The target is a NUDIX hydrolase from Heliorestis.

Target sequence: MFRHRMRAAAILVNAQKQVLLIHHRHPRRQYHWLSPPGGGVEKGETIFEAAEREMLEECNLHCKAQKLLYVVEWLDEVRKIHHLELYIQVQYLAGTLQKGRDPEVDEKDQMIFDCFFMTEKEIRAAILPVYPTILRNQFWQDYERNFQNHQVYLGREVEEL

Starting minibinder sequence: MSEREEYLRLVLEIIKAAREHDPNMSKEEAIHLVVILLSIAGFSAEELESYFEILSEFFDEEDIEEILRELREQ

Predicted complex (target, then binder):
């Protein structure tokens, strides 16, 4: 039986039309990917508060959550977890981009390898997988329309390993 | 509180917060998202009826009937 987990992720687009992405690495599997900052929703917080907290923790940025943009699901067959990932639009308030680090974990075991802003062109050309996959296409049309009348539920993502 | 009740409450709180953050989200869109998130977790209309008091904290009876109707169609 699959357990359900909710994760909040923050979508931040700067004035140069670049989206903030984390370069993640799996410490054991030599697997790398790009995705927005995010993590599990903690007890007592909303997904909007979780997105704000993760931005501070992972990127050293203070942000204000604006609205829910997308809902994506994916399955972790190994751990039997059905993940629901909720992408939250955020607005920059303060701070200087700085990659987060868990001080209790050796550098080789850090999941966050780097963080940076990327343009649509750079994302489309990226060799690493980029999640959610909408960032390579429809996202930019939705962004230009200020996310009015866009499709919120995107269905299931398939992880390529 | 059961894991099912916790999940239901989280879904309802998420959609309530989404409506508060986005004045353009219609009630119909909110209901649709609730139905999707509950369907993903395998809620049946019968199971959801057992949580009527919780649903009433967030929706009126007409909206609850619409949620149940849409869930049966999933």

Every structure and outcome here is a computed prediction, and none has been tested by experiment.

Step 1. In the binder's first helix, Val11 grazes the target's Met6 and Ala18 rests against its Leu68. After V11L + A18G, is the binder predicted to attach better than the starting design?

Result: No, it is predicted to attach far less well, and the model cannot place it reliably. Glycine may loosen the helix, or the larger leucine may crowd its neighbours, but the two effects cannot be separated. The starting design remains the running best.

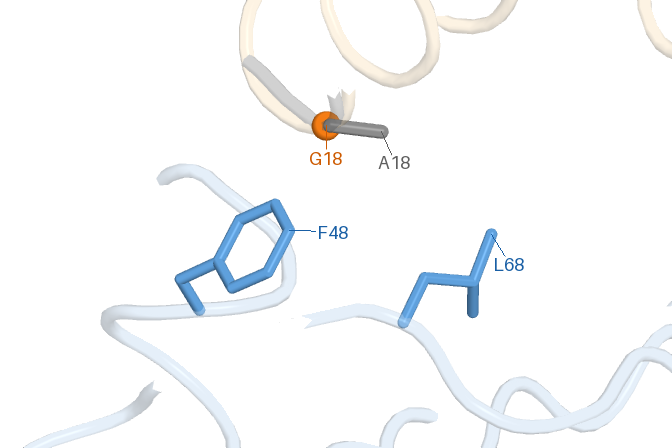
A18G laid onto the earlier design's pose near Phe48 and Leu68, with the old side chain gray, the new one orange and target residues blue. Each close-up shows one of several predicted models, with close polar atoms joined by dashes; the text goes by what most predictions agree on, which may be fewer bonds.

Step 2. Suppose A18E alone replaces the alanine touching the target's Leu68. What happens to binding?

Result: Predicted binding decreases, and the pose is uncertain. A long, charged side chain probably fits poorly against this hydrophobic spot.

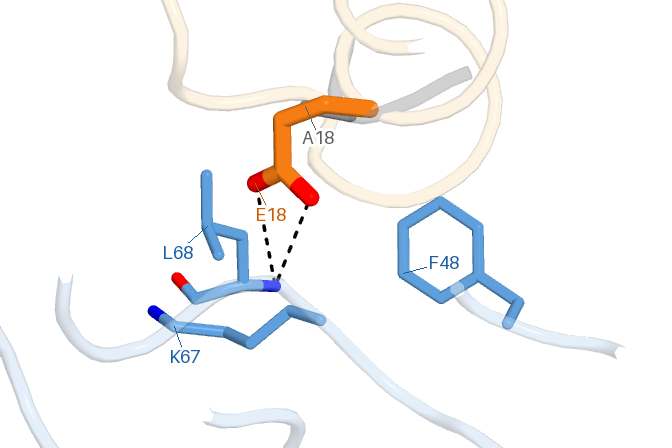
A18E with the target's Phe48, Lys67 and Leu68.

Step 3. Ala17, in the binder's first helix, touches the target's Phe48. Is A17D favourable or unfavourable for binding?

Result: Favourable in the prediction, so A17D enters the running best. Asp17 keeps the Phe48 contact and also reaches the target's Thr46. A short polar side chain may suit this border between an aromatic ring and a polar loop residue.

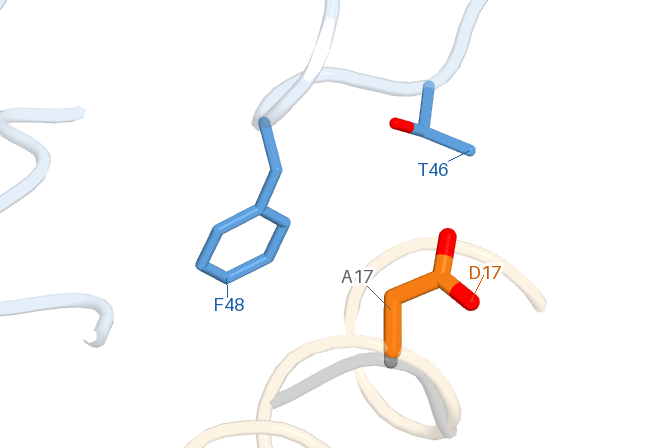
A17D with the target's Thr46 and Phe48.

Step 4. The binder's Tyr7, in the first helix, lies against the target's His4, Met6 and Leu84, while Glu29, in the second, brushes its Val152. Does Y7I + E29L make the binder attach better?

Result: No, it is expected to attach less well. Ile7 has no lasting contact with the target, and Leu29 still only brushes Val152. Losing the tyrosine ring is a plausible cause, though either swap could contribute.

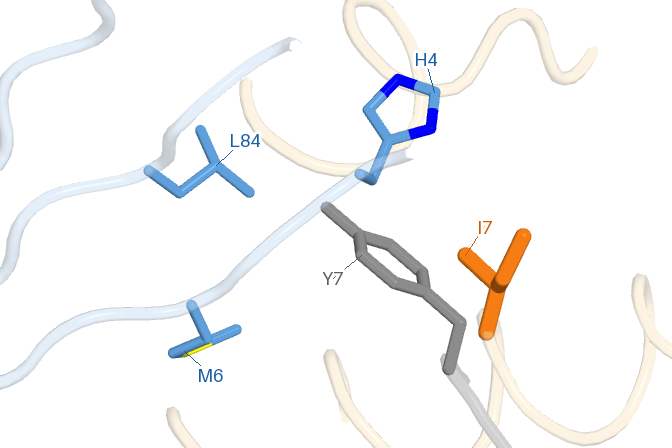
Y7I with the target's His4, Met6 and Leu84.

Step 5. Leu33, in the binder's second helix, leans on the target's Val152. What happens to binding with L33K?

Result: Predicted binding falls sharply, and no dependable pose emerges. Lysine brings a charge to a hydrophobic contact that probably needs leucine's branched, nonpolar end.

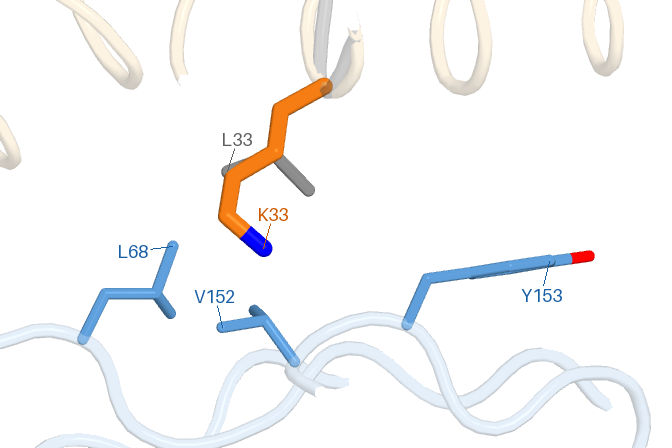
L33K laid onto the earlier design's pose near the target's Leu68, Val152 and Tyr153.

Step 6. The binder's Ala18 still sits against the target's Leu68. Is A18L favourable or unfavourable?

Result: It is computed to be unfavourable. Leu18 touches the target's Ile47 and Phe48 as well as Leu68, but the binder's His21, Asp22 and Leu33 lose their respective contacts with Gln66, Lys67 and Val152. The extra bulk seems to shift the binder, suggesting that this position needs to be small.

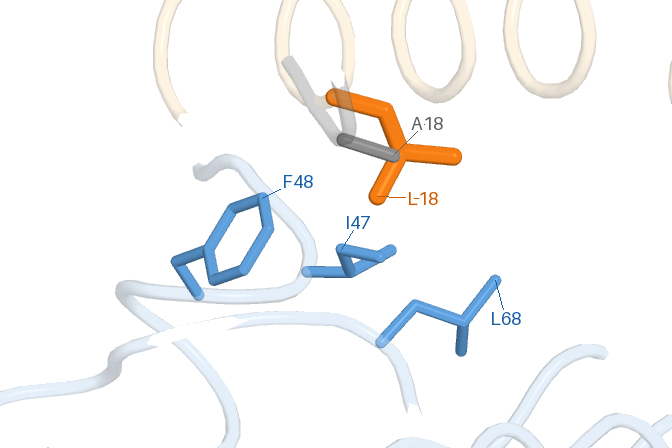
A18L with the target's Ile47, Phe48 and Leu68.

Step 7. T replaces L in L33T, at the binder position touching the target's Val152. Does the binder attach better than before?

Result: No, the model has it attaching far less well, with no clear placement. Threonine is uncharged, so lysine's charge is unlikely to be the whole story. Both swaps remove leucine's hydrophobic shape.

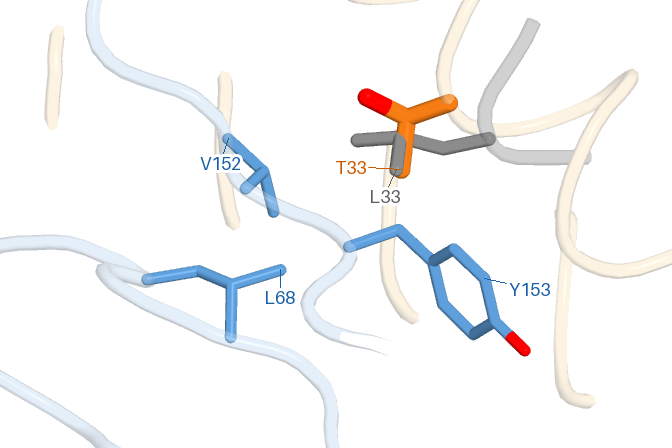
L33T with the target's Leu68, Val152 and Tyr153.

Step 8. The binder's Glu29 makes only glancing contact with the target's Val152. What happens to binding with E29I?

Result: Computed binding decreases, and the pose becomes unreliable. So light a contact does not explain the loss, although isoleucine's lower preference for helices may play a part.

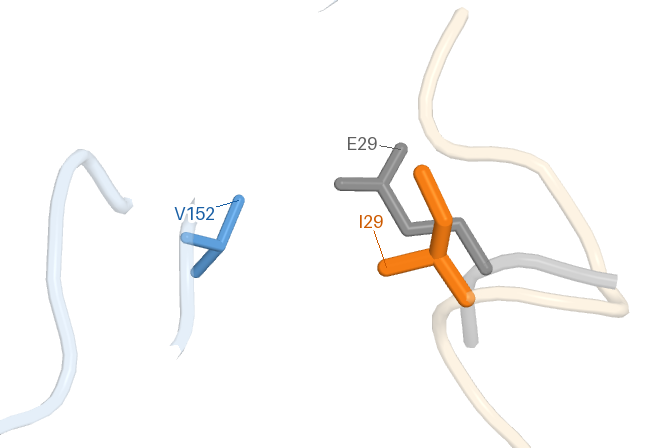
E29I with the target's Val152.

Step 9. The binder's Tyr7 spans the target's His4, Met6 and Leu84. Is Y7L favourable or unfavourable?

Result: Unfavourable, by prediction. Leu7 merely grazes His4. Like isoleucine, it appears too short to cover the strand surface that tyrosine reaches.

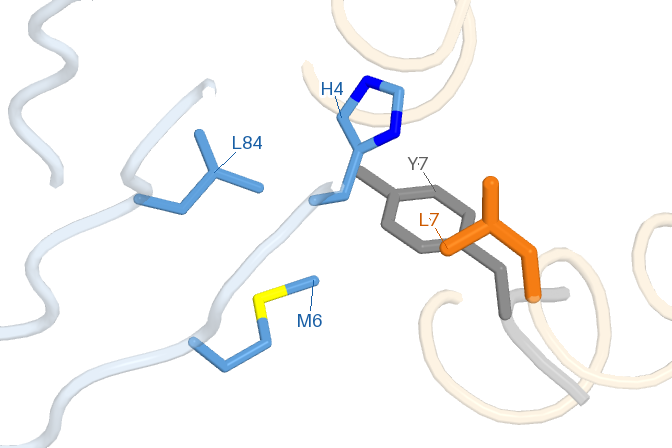
Y7L with the target's His4, Met6 and Leu84.

Step 10. Y7H puts a different ring in place of the tyrosine lying on the target's His4, Met6 and Leu84. Does the binder attach better?

Result: No, it is predicted to attach much less well, and its position is left in doubt. A ring alone is apparently not enough: histidine is smaller and more polar than tyrosine.

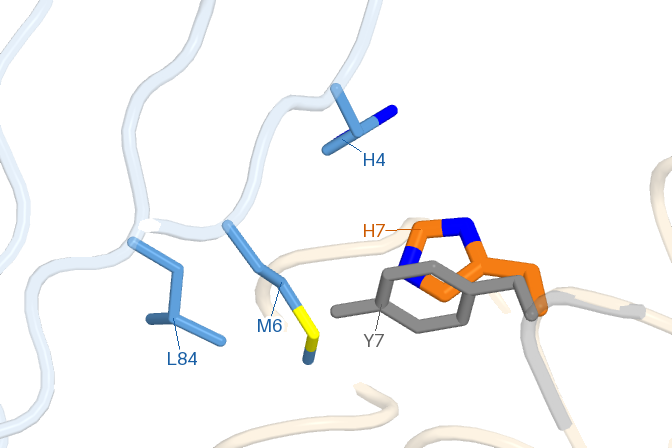
Y7H with the target's His4, Met6 and Leu84.

Step 11. His21, at the end of the binder's first helix, touches the target's Phe48 and Gln66. What happens to binding with H21R?

Result: Predicted binding increases greatly, and H21R joins A17D in the running best. Arg21 lies against the target's Phe48 and Lys67 and hydrogen bonds to the backbone of Ala65 and Gln66. Its long stem can cover a ring while its tip donates to backbone oxygens, which probably explains the gain. Elsewhere, the binder's Leu33 picks up Val71, while Tyr7 loses Leu84 and Asp17 loses Thr46.

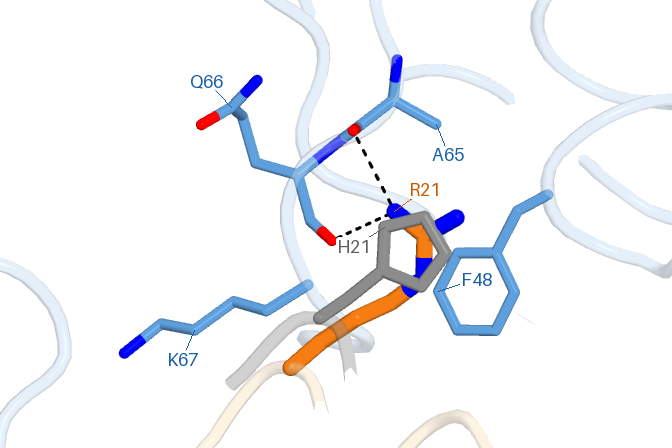
H21R with the target's Phe48, Ala65, Gln66 and Lys67.

Step 12. The binder's Glu29 now skims the target's His150. Is E29R favourable or unfavourable?

Result: It is modelled as unfavourable. Arg29 hydrogen bonds to the His150 backbone, and the binder's Tyr7 and Ile40 gain contacts with Leu84 and Tyr153, respectively. However, Arg21 loses its Gln66 hydrogen bond and Lys67 contact, and Leu33 loses Val71. The new bond may come at the expense of more useful interactions.

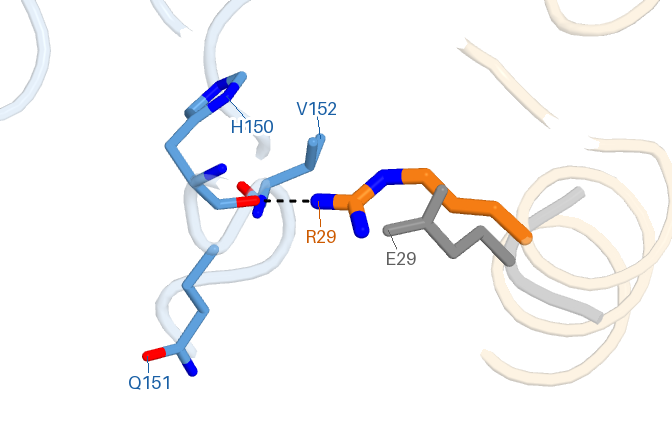
E29R with the target's His150, Gln151 and Val152.

Step 13. Glu6, in the binder's first helix, forms a salt bridge with the target's Lys43. After E6A, does the binder attach better?

Result: No, predicted attachment is far weaker. Ala6 makes no consistent contact with the target, suggesting that the charge pair is an important anchor.

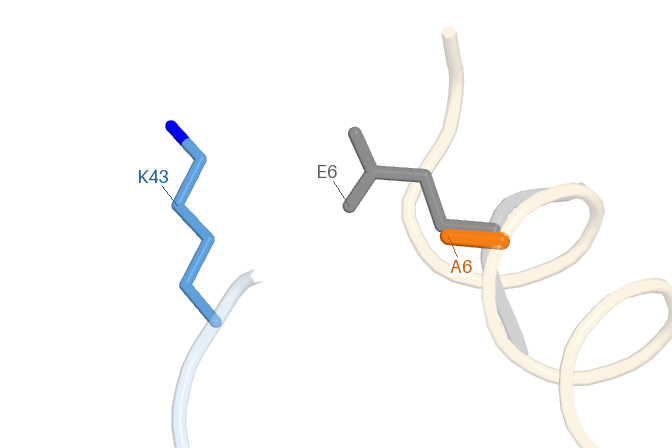
E6A with the target's Lys43.

Step 14. Leu37, in the binder's second helix, meets the target's Leu84. What happens to binding with L37I?

Result: Binding is predicted to increase, and the running best takes on L37I. Ile37 still meets Leu84, while the binder's Leu10 loses Met6 and Ile40 loses Leu84. Isoleucine may fit more snugly, but the contacts do not account for the gain.

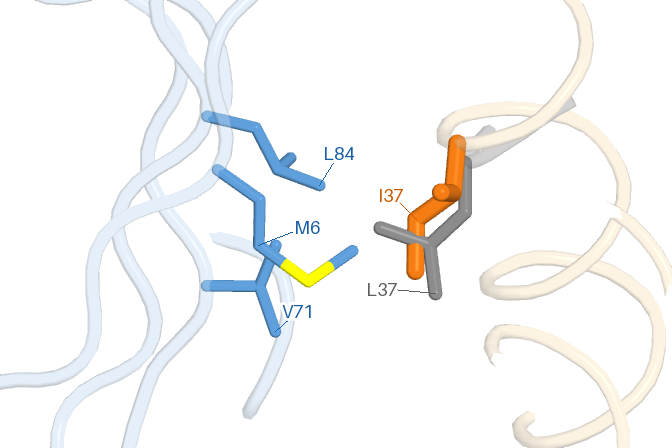
L37I with the target's Met6, Val71 and Leu84.

Step 15. Ala41, also in the binder's second helix, touches the target's His4. Is A41F favourable or unfavourable?

Result: The prediction is unfavourable. Phe41 reaches both His4 and Met6, but the binder's Tyr7 loses both, so the rings probably compete for one surface. Other gains do not compensate: the binder's Leu10 regains Met6, Asp22 forms a salt bridge with Lys67, and the Ile40 backbone hydrogen bonds to His4.

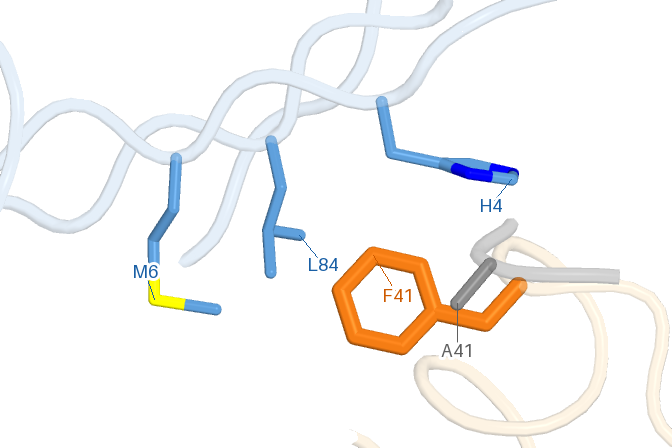
A41F with the target's His4, Met6 and Leu84.

Step 16. Ile14, in the binder's first helix, contacts the target's Met6 and Ile47, while Glu57, in the third, has no regular partner on the target. Does I14A + E57Q make the binder attach better?

Result: Yes, it is predicted to attach better, and both swaps enter the running best. Ala14 keeps only Ile47, and Gln57 likewise lacks a partner. The binder's Tyr7 gains a hydrogen bond to His4, Leu10 reaches Val41, and Arg21 settles against Gln66. Less bulk may let the helix sit closer, but neither swap can be credited alone.

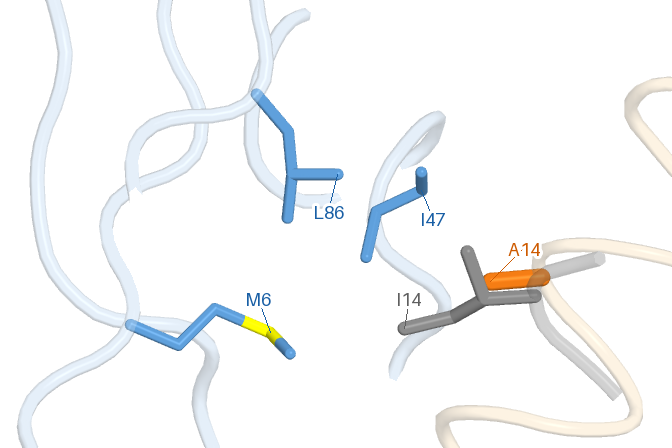
I14A with the target's Met6, Ile47 and Leu86.

Step 17. The binder's Leu10 now rests on the target's Met6 and Val41, and Ala14 on its Ile47. What happens to binding with L10N + A14I?

Result: Modelled binding decreases. Asn10 holds no stable contact, Ile14 touches Met6 and Ile47 again, and the binder's Tyr7 loses Met6 and its hydrogen bond to His4. This is despite a new hydrogen bond from the binder's Glu29 to the Val152 backbone and a contact between its His32 and Tyr153. Polarity at position 10, bulk at 14, or both could be responsible.

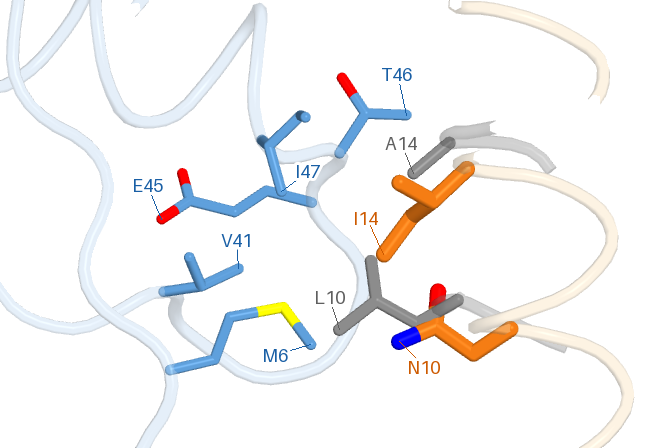
L10N + A14I with the target's Met6, Val41, Glu45, Thr46 and Ile47.

Step 18. The binder's Leu33 now nestles among the target's Val71, Val152 and Tyr153. Is L33S favourable or unfavourable?

Result: Strongly unfavourable in the model, which finds no trustworthy pose. Serine, like lysine and threonine, probably cannot supply the hydrophobic fit this patch needs.

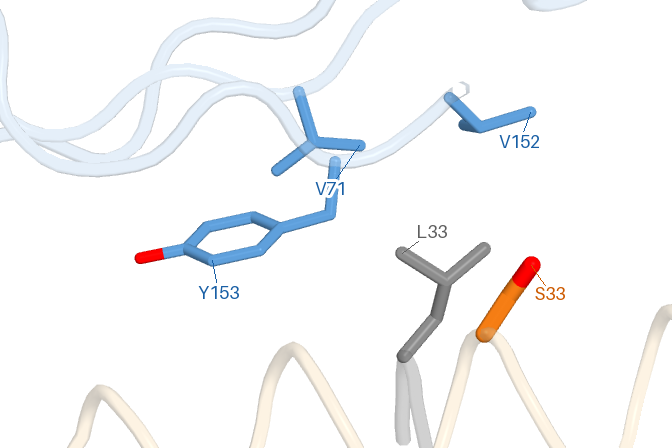
L33S with the target's Val71, Val152 and Tyr153.

The best design overall comes from step 16 and carries I14A + A17D + H21R + L37I + E57Q. It is predicted to bind far better than the starting design, with a confidently modelled interface.

Final sequence: MSEREEYLRLVLEAIKDARERDPNMSKEEAIHLVVIILSIAGFSAEELESYFEILSQFFDEEDIEEILRELREQ

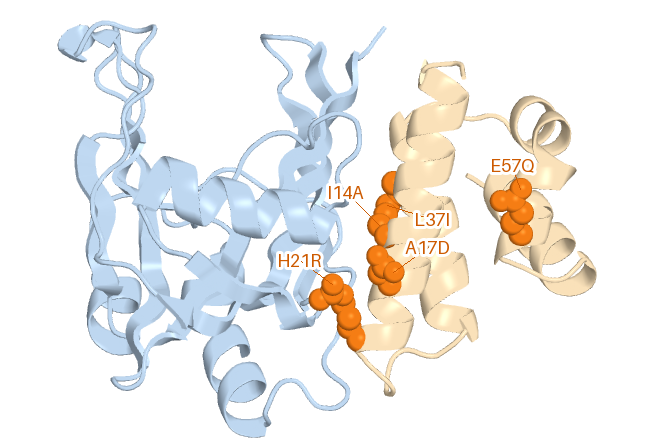
The final complex, with the target pale blue, the binder pale orange and side chains that differ from the start as orange spheres.

Against this target, the predictions favour two binder helices that cover hydrophobic patches and add well-placed polar anchors. The first helix wants Glu6 to pair with the target's Lys43, the large ring of Tyr7 over its His4 and Met6, and Arg21 to lie on its Phe48 while bonding to the backbone of Ala65 and Gln66. The binder's Asp17 also suits the spot beside Phe48. Hydrophobic Leu10, against the target's Met6 and Val41, and small Ala14, against its Ile47, look preferable too, though both were tested only in paired swaps.

On the second helix, the predictions favour Leu33 against the target's Val71, Val152 and Tyr153, and Ile37 against its Leu84. The binder's Ile36 and Ile40 extend this hydrophobic face but were never varied.

The swaps predicted to do harm include polar or charged residues at binder position 33, smaller side chains at 7, loss of the acid at 6, and bulk in place of the alanines at 18 and 41. No replacement tried for Glu29 helps. An added contact appears worthwhile only when it leaves the main anchors in place.